# Design review: a nanobody against an FMN-dependent NADH:quinone oxidoreductase

The target was an FMN-dependent NADH:quinone oxidoreductase from Burkholderiales, a flavoenzyme that reduces quinones. Its site centred on a beta strand with backbone available for pairing, flanked by helices and loops.

Target sequence: MKLLHLTFSPRGENSESTQLSQAIVDQLCNQYSISHITSRDWRLHATSAIDANYATALSSAARSSDEGLSYEGSLEESERLICELEEADMVVIGTPMHNFTVPATLKTWIDLVVRVNRSFTITPSGKVGTLSNKPVYIAIAAGGFFGSEQSRQPDFLTPYLKAILGTIGLHDLRFFSAQGMALDISKVKVQRQKALDRITSIGTEIIESEGT

Starting nanobody: QVQLQESGGGLVQAGGSLRLSCAASGRTSSIGGMGWFRQAPGKEREFVATINPSGSTAYYTDSVKGRFTISRDNAKNTVYLQMNSLKPDDTAVYYCAALLRGYTYTLNERDYAYWGQGTQVTVSS

Modelled complex:
């Protein structure tokens, strides 16, 4: 099986979200025969600005104009990232929550992989994704608490990722969070362990209900 | 712009040990993770081990797990492969390889941008 690991924290390997995502990768390697892994740190990724050629591709209502497109700059990078995502059998994402949602680096990756007439098409009934469905494991770290329990802040990360990745055909999103990382060390340890306990059950869950 | 130089290969009896070194020079700030590959006579080159930039995460091919250890010394821009309990089937040319910055590790040979010249390891029965 082929695994794609993507991390988006500005703190790199020292971040809670990156470490939690690595624990998911390690667990998947323990439970499955993983023949290929590619790990990218988007903190270190060469900056990819959305350029005029990419903007033309996004705004084109003339799908036949693909012949006039140059695969340079942002469009070339978008194509490589979509191919990488298509080839993967499983995806693992590590991300912090910044300002109630995804950090800028994750938004940049999203803008490069969500592309009309490549990762989704427009039909009379709406947008239809072109990617084959696959598990997407998402490790989130946040200083505070979000969601329905103990929450004082809204969660715009989880519903956004469900909507936008669903647009390209990815519907099997599995979330793992380490919340309250700004608390004292004893409480942080408890929250980290709760997230790790959920991770150690990956691949030991009842699978017969999920058919391929 | 990046040069990789392997050393430490040689002839060893089965059950013996060797330590390979790979020194990186040139524009080493453009390097991400690093790895070792090997090619036996008449076979395709295969993945052996990979290590991330900090040295905190490593992966191995199944046939070397428990016998080989990859490590790195970033102050010296050097990656190592400690090979213990060597078998005749470990006989190969061993290649050091490096990733571009942004790749932390990969098992996929095609992702590696820089390659060393290789060092011969021969394990006699």

All structures and binding outcomes here were computed, with no affinity measurements behind them. Residues are numbered sequentially along each chain, not by an antibody scheme.

In the starting model, the nanobody's CDR3 ran alongside target residues Ile37 to Asp41, while CDR2 reached the target's Glu13, Gln22 and Asp26. Each candidate was made from, and compared with, the baseline, meaning the best design so far.

## The CDR3 strand and its flanks

The first candidate carried Arg101Phe/Tyr103Arg/Leu107Gly in CDR3. Arg101 had rested on target Leu44, Tyr103 on target Thr38 and Arg40, and Leu107 on target Ile37. The variant was predicted to bind far worse, with no reliable placement. An arginine beside target Arg40 may have been repelled, and glycine may have loosened the strand.

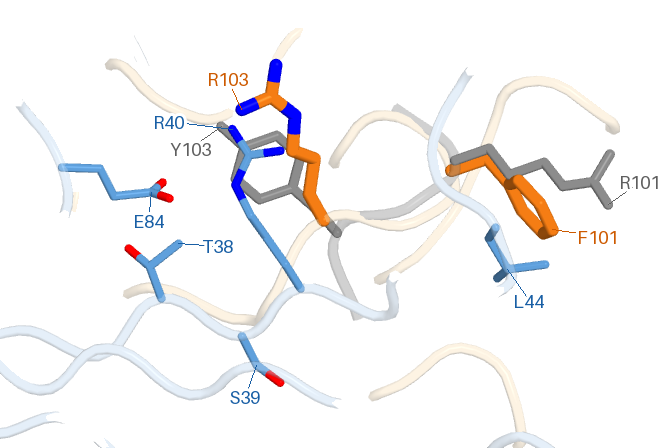
Tyr103Arg and Arg101Phe are laid onto the earlier pose near target Arg40 and Leu44, with old side chains gray, new ones orange and target residues blue. Here and below, any dashes link polar atoms that lie close in one sampled model; the description keeps to bonds found in a majority of the models.

Tyr59Phe/Tyr105Phe removed hydroxyls from CDR2 and CDR3. Tyr59 had hydrogen-bonded to target Gln22 and Asp26, and Tyr105 to target His5 and Gln22. This binder was expected to underperform the baseline severely, and its position became uncertain. Phenylalanine could not supply those bonds, a possible cost, although neither replacement was tested alone.

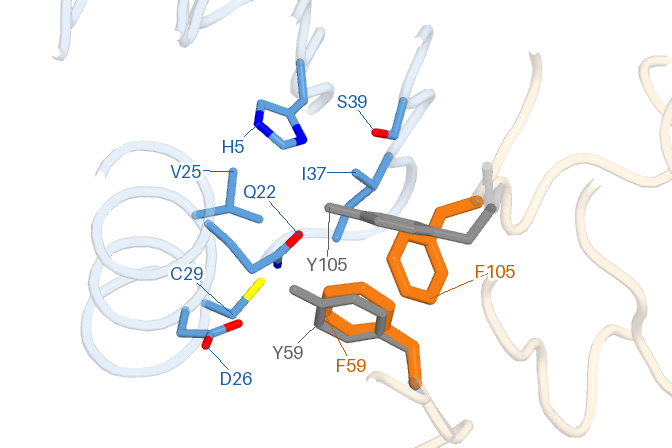
Tyr105Phe and Tyr59Phe are overlaid on the earlier pose beside target His5, Gln22 and Asp26.

Thr57Ile/Asp111Tyr changed a CDR2 threonine that grazed target Gln22 and a CDR3 aspartate that hydrogen-bonded to target Thr38. For predicted binding, the pair was beneficial, and it entered the baseline. Ile57 packed against target Gln22 and Tyr111 against target Thr38 and Glu84, while binder Tyr103 gained a hydrogen bond to Glu84. Added packing and less negative charge near an acidic helix may have outweighed losses elsewhere, including binder Tyr59's bond to target Asp26.

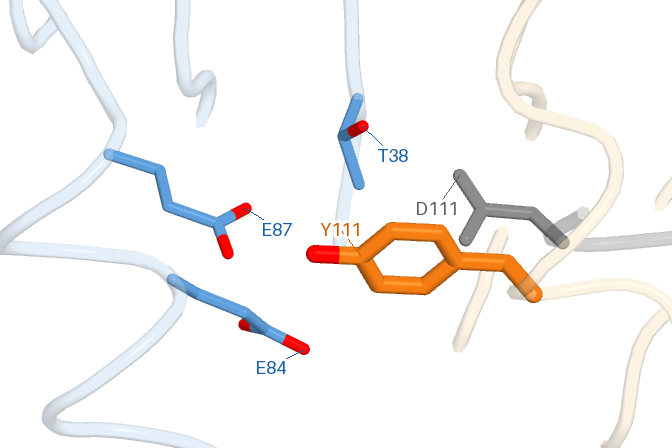
Asp111Tyr is shown with target Thr38, Glu84 and Glu87.

## Along the target's Ile37 to Asp41

Tyr105Trp/Leu107Phe enlarged two CDR3 residues whose backbones paired with target Ser39 and Ile37, respectively. The variant was computed to bind far worse. No dependable complex emerged, perhaps because the larger rings together crowded the paired strands.

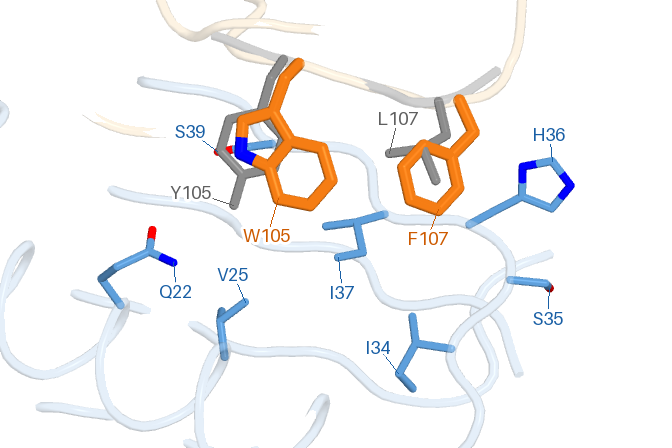
Tyr105Trp and Leu107Phe are laid onto the earlier pose near target Gln22, Ile37 and Ser39.

In Tyr59Leu/Tyr103Trp, the first tyrosine had lain against target Ile37; the second had covered target Thr38 and Arg40 and hydrogen-bonded to Arg40 and Glu84. This binder roughly matched the baseline in predicted binding and was not kept. Leu59 and Trp103 preserved the packing, though Trp103 made neither hydrogen bond. Extra packing by binder Thr104, Tyr105 and Leu107 may have compensated.

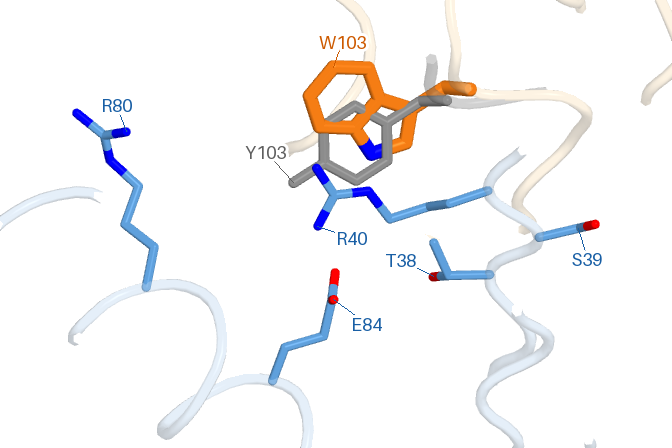
Tyr103Trp appears with target Thr38, Arg40 and Glu84.

Tyr59Leu/Thr104Asp/Leu107Val altered two residues contacting target Ile37, along with Thr104, which hydrogen-bonded to target Ser39 and touched Asp41. For modelled binding, the combination was very harmful and left no trustworthy pose. Aspartate may have been repelled by target Asp41, though valine's share was unknown.

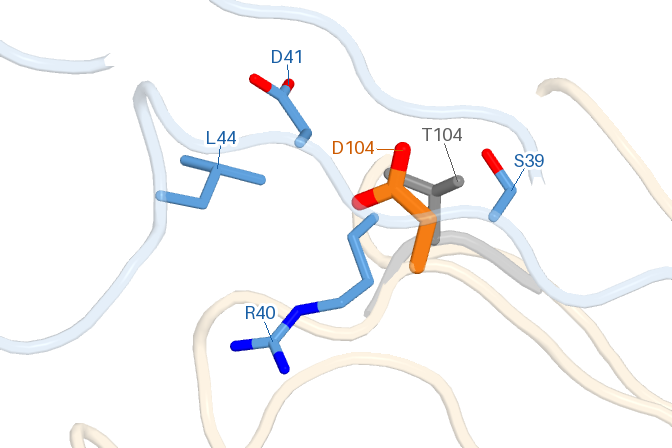
Thr104Asp is shown beside target Ser39, Arg40 and Asp41.

Gly102Tyr/Tyr105Trp added bulk to CDR3 where Gly102 paired with the backbone of target Asp41 and Tyr105 lay over target Ile37 and Ser39. The variant was predicted to bind much more weakly and could not be placed reliably. Either ring might have obstructed the close approach of the backbones.

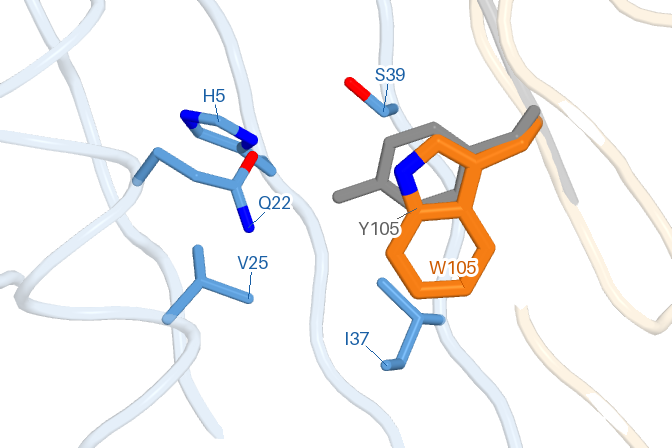
Tyr105Trp is overlaid on the earlier pose among target His5, Gln22, Ile37 and Ser39.

Tyr103Trp/Thr104Leu/Tyr105Gly rewrote the middle of CDR3, which spanned target Ile37 to Asp41. This binder was expected to fall far short of the baseline, and its contacts were unresolved. Since Trp103 had been tolerated earlier, the likelier causes were the loss of Tyr105's ring or Thr104's small polar side chain.

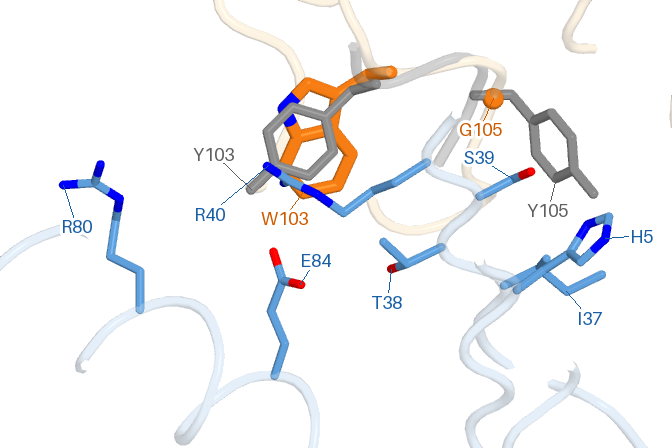
Tyr103Trp and Tyr105Gly appear along target Ile37, Thr38, Ser39 and Arg40.

Ile57Leu/Tyr105Phe/Thr106Ser made three conservative replacements. Ile57 had touched target Gln22, Tyr105 target Ile37 and Ser39, and Thr106 had hydrogen-bonded to target Ile37 and Thr38. The set was very harmful to predicted binding, yielding no credible pose. The known contacts did not readily explain so large an effect, although Tyr105Phe had now appeared in two such losses.

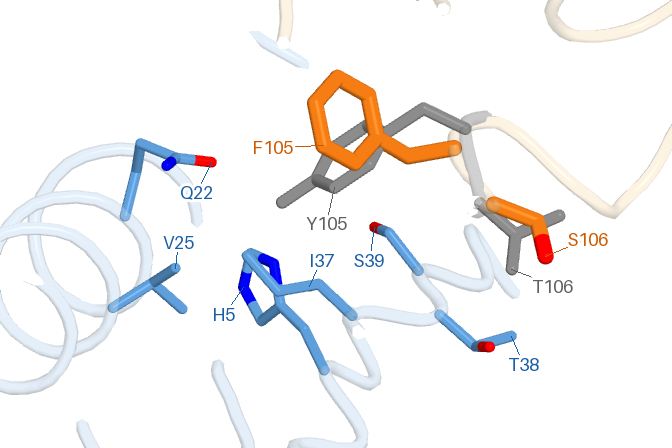
Tyr105Phe and Thr106Ser are laid onto the earlier pose near target Ile37, Thr38 and Ser39.

## CDR2 at target Glu13 and the start of CDR3

Asn52Ser/Tyr103Trp shortened a CDR2 residue hydrogen-bonded to target Glu13 and enlarged the ring over target Thr38 and Arg40. The variant was predicted to bind better and became the baseline. Ser52 kept the Glu13 bond, and Trp103 kept the packing without the tyrosine's hydrogen bonds. Binder Ser54 gained a backbone bond to target Glu13, binder Tyr59 regained target Asp26, and binder Thr104 lost some bonding to target Ser39. A closer CDR2 fit may have helped, but neither replacement was isolated.

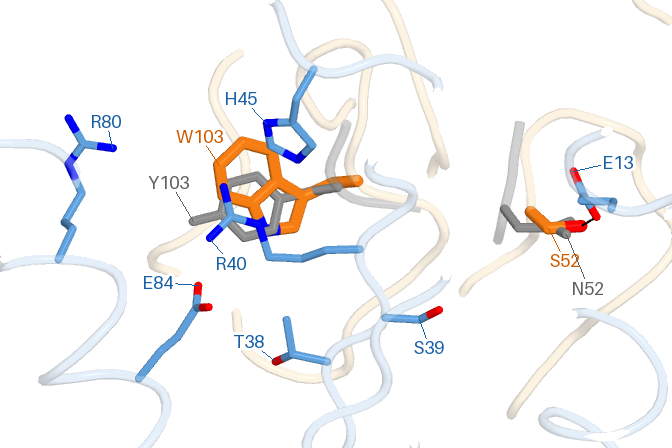
Tyr103Trp and Asn52Ser are shown with target Glu13, Thr38 and Arg40.

Ser56Asn/Gly102Val changed another CDR2 hydrogen-bond partner of target Glu13 and the glycine paired with target Asp41. This binder was computed to underperform the baseline by a wide margin, with no settled pose. Branched valine may have distorted the CDR3 backbone, or asparagine may have fitted the glutamate poorly.

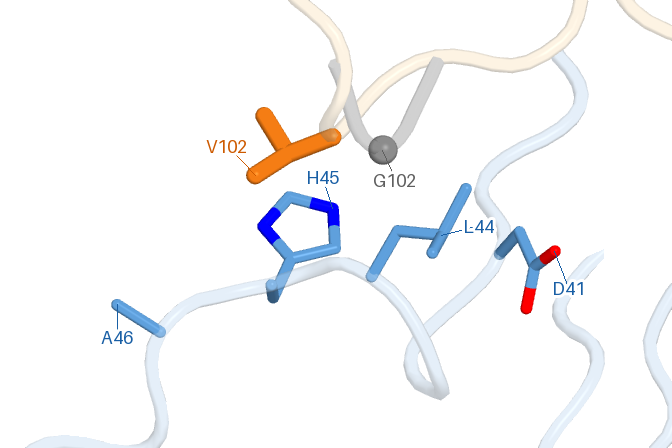
Gly102Val is overlaid on the earlier pose near target Asp41, Leu44 and His45.

In Pro53Lys/Tyr105Asp/Tyr111Leu, Pro53 had only brushed target Glu13, and Tyr111 by now only brushed target Thr38 and Glu84. Tyr105 lay across the strand and, in this baseline, hydrogen-bonded to target His5 and Gln22. For expected binding, the replacements were very harmful, and no clear complex formed. Putting a short, charged side chain at the well-packed position 105 seemed the likeliest cause.

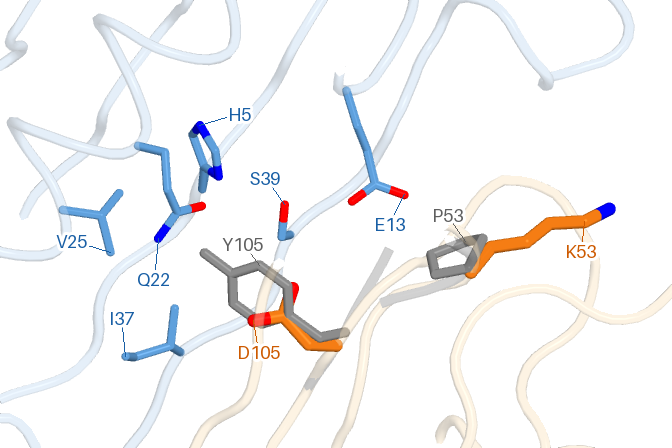
Tyr105Asp and Pro53Lys are laid onto the earlier pose beside target His5, Glu13 and Gln22.

Ile57Thr/Leu100Pro/Arg101Phe restored the original threonine beside target Gln22 and changed two CDR3 residues: Leu100, which had no lasting target contact, and Arg101, which leaned on target Leu44. The variant was modelled to bind better, and all three replacements were carried forward. The contacts were unchanged and so did not explain the gain. Phenylalanine may have suited the nonpolar Leu44, and proline may have stiffened the loop.

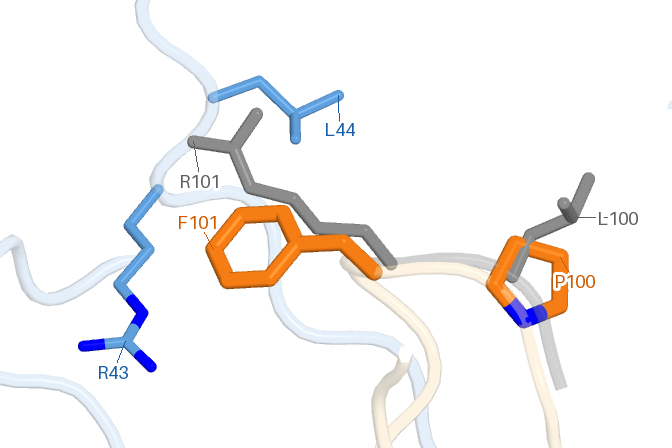
Arg101Phe and Leu100Pro appear with target Arg43 and Leu44.

## Side chains on and around the paired strands

Thr104Lys/Leu107Phe enlarged residues paired with the backbones of target Ser39 and Ile37. This binder was predicted to underperform the baseline greatly, although both pairings survived. Lys104 added a hydrogen bond to target Thr7 and touched Asp41, Phe107 spread over target Ser35 to Ile37, and binder Ser54 lost its packing against target Glu13. These contacts did not account for the drop; strain from the larger side chains was one possibility.

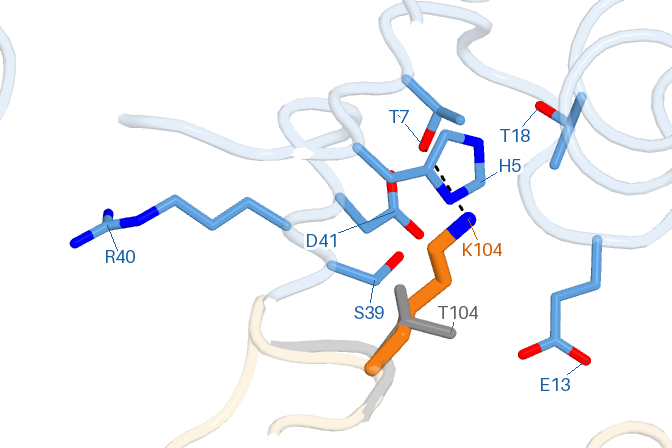
Thr104Lys is shown among target Thr7, Glu13, Ser39 and Asp41.

Tyr105Ile/Thr106Ala/Leu107Asn replaced the tyrosine bonded to target His5 and Gln22, the threonine bonded to target Ile37 and Thr38, and the leucine paired with Ile37. For computed binding, the set was harmful. Ile105 kept the strand contacts but lost target His5 and Gln22, and Ala106 hardly reached the target. Binder Tyr59 also lost target Asp26. Asn107's new bonds to the backbone of target Ser35 and Ile37 apparently did not compensate.

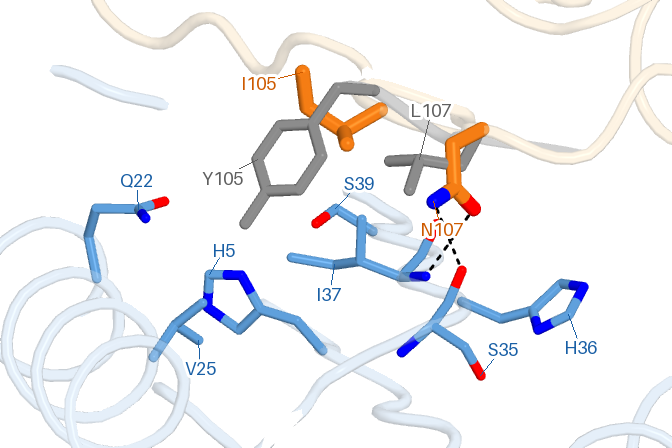
Tyr105Ile and Leu107Asn appear with target His5, Gln22, Ser35 and Ile37.

Ser54Ala/Thr104Asp/Tyr105Phe removed hydroxyls from Ser54 at target Glu13, Thr104 at target Ser39, and Tyr105 at target His5 and Gln22. The variant was expected to bind far worse, and its placement was unreliable. Lost hydrogen bonds and a negative charge near target Asp41 could both have contributed.

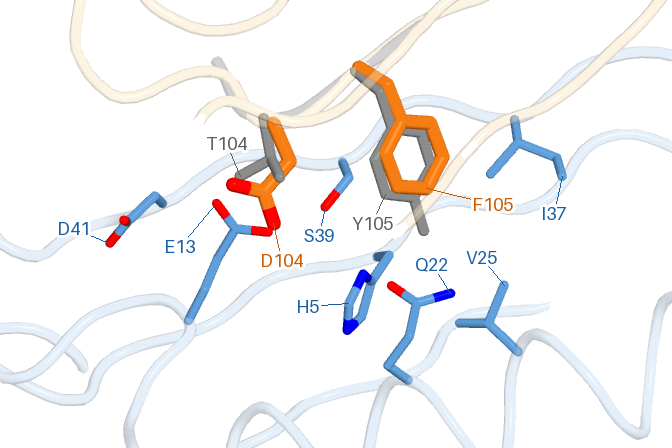
Tyr105Phe and Thr104Asp are overlaid on the earlier pose near target His5, Gln22, Ser39 and Asp41.

Trp103Glu/Thr106Leu changed two residues packed against target Thr38; Trp103 also covered target Arg40, and Thr106 hydrogen-bonded to the strand. This binder fell far below the baseline in predicted binding, without a dependable pose. Any attraction between glutamate and Arg40 presumably could not offset losing the ring and the threonine hydroxyl.

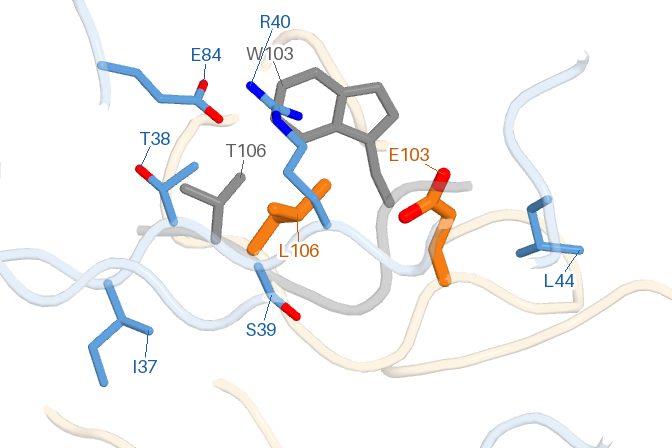
Thr106Leu and Trp103Glu are shown beside target Ile37, Thr38, Arg40 and Glu84.

Ser52Gly/Gly102Tyr removed a side chain bonded to target Glu13 and added one where the binder's backbone met target Asp41. For modelled binding, the pair was very harmful, leaving the contacts undefined. Like the earlier replacements of Gly102, it suggested a need for glycine's size or flexibility, though each came with another change.

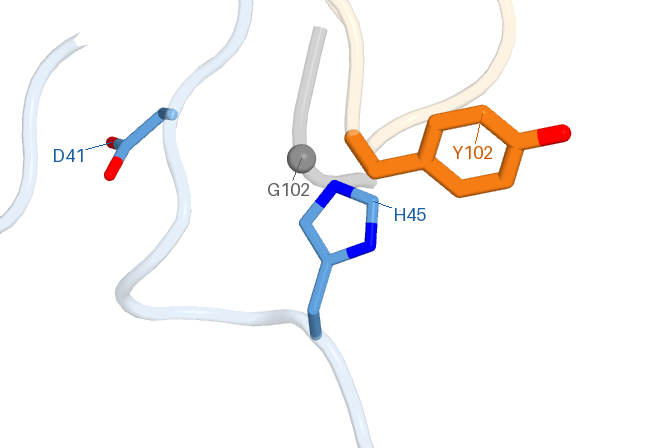
Gly102Tyr appears with target Asp41 and His45.

## The interface as a whole

The best design was the baseline established by Ile57Thr/Leu100Pro/Arg101Phe. It differed from the start by Asn52Ser/Leu100Pro/Arg101Phe/Tyr103Trp/Asp111Tyr and was predicted to bind far better, with a confidently modelled interface.

Final nanobody: QVQLQESGGGLVQAGGSLRLSCAASGRTSSIGGMGWFRQAPGKEREFVATISPSGSTAYYTDSVKGRFTISRDNAKNTVYLQMNSLKPDDTAVYYCAALPFGWTYTLNERYYAYWGQGTQVTVSS

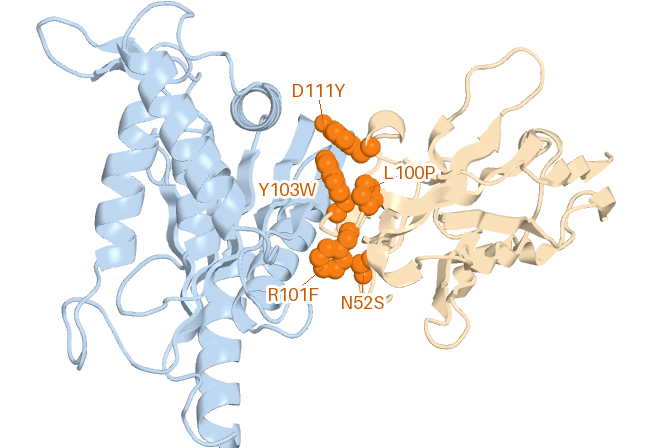
The final complex shows the target in pale blue and the binder in pale orange, with side chains that differ from the start as orange spheres.

The predictions favored a CDR3 that paired with the target's strand: binder Gly102 with target Asp41, Thr104 and Tyr105 with target Ser39, and Leu107 with target Ile37. They favored glycine at 102, compact threonines at 104 and 106, and tyrosine at 105, which both covered the strand and reached target His5 and Gln22. Every candidate replacing one of those four had weaker predicted binding, always alongside other replacements.

The flanks allowed more change. The favored binder placed aromatic rings at 101 against target Leu44, at 103 over target Thr38 and Arg40, and at 111, although that last contact had become marginal. Binder Arg110 kept a salt bridge to target Glu87. In CDR2, the predictions favored serines at 52, 54 and 56 around target Glu13, with Tyr59 bonding to target Gln22 and Asp26, although leucine at 59 was tolerated in one pairing.

The predictions disfavored combinations with a side chain at 102, charge at 103 to 105, or extra bulk at 104 to 107, even when the larger residues made new contacts.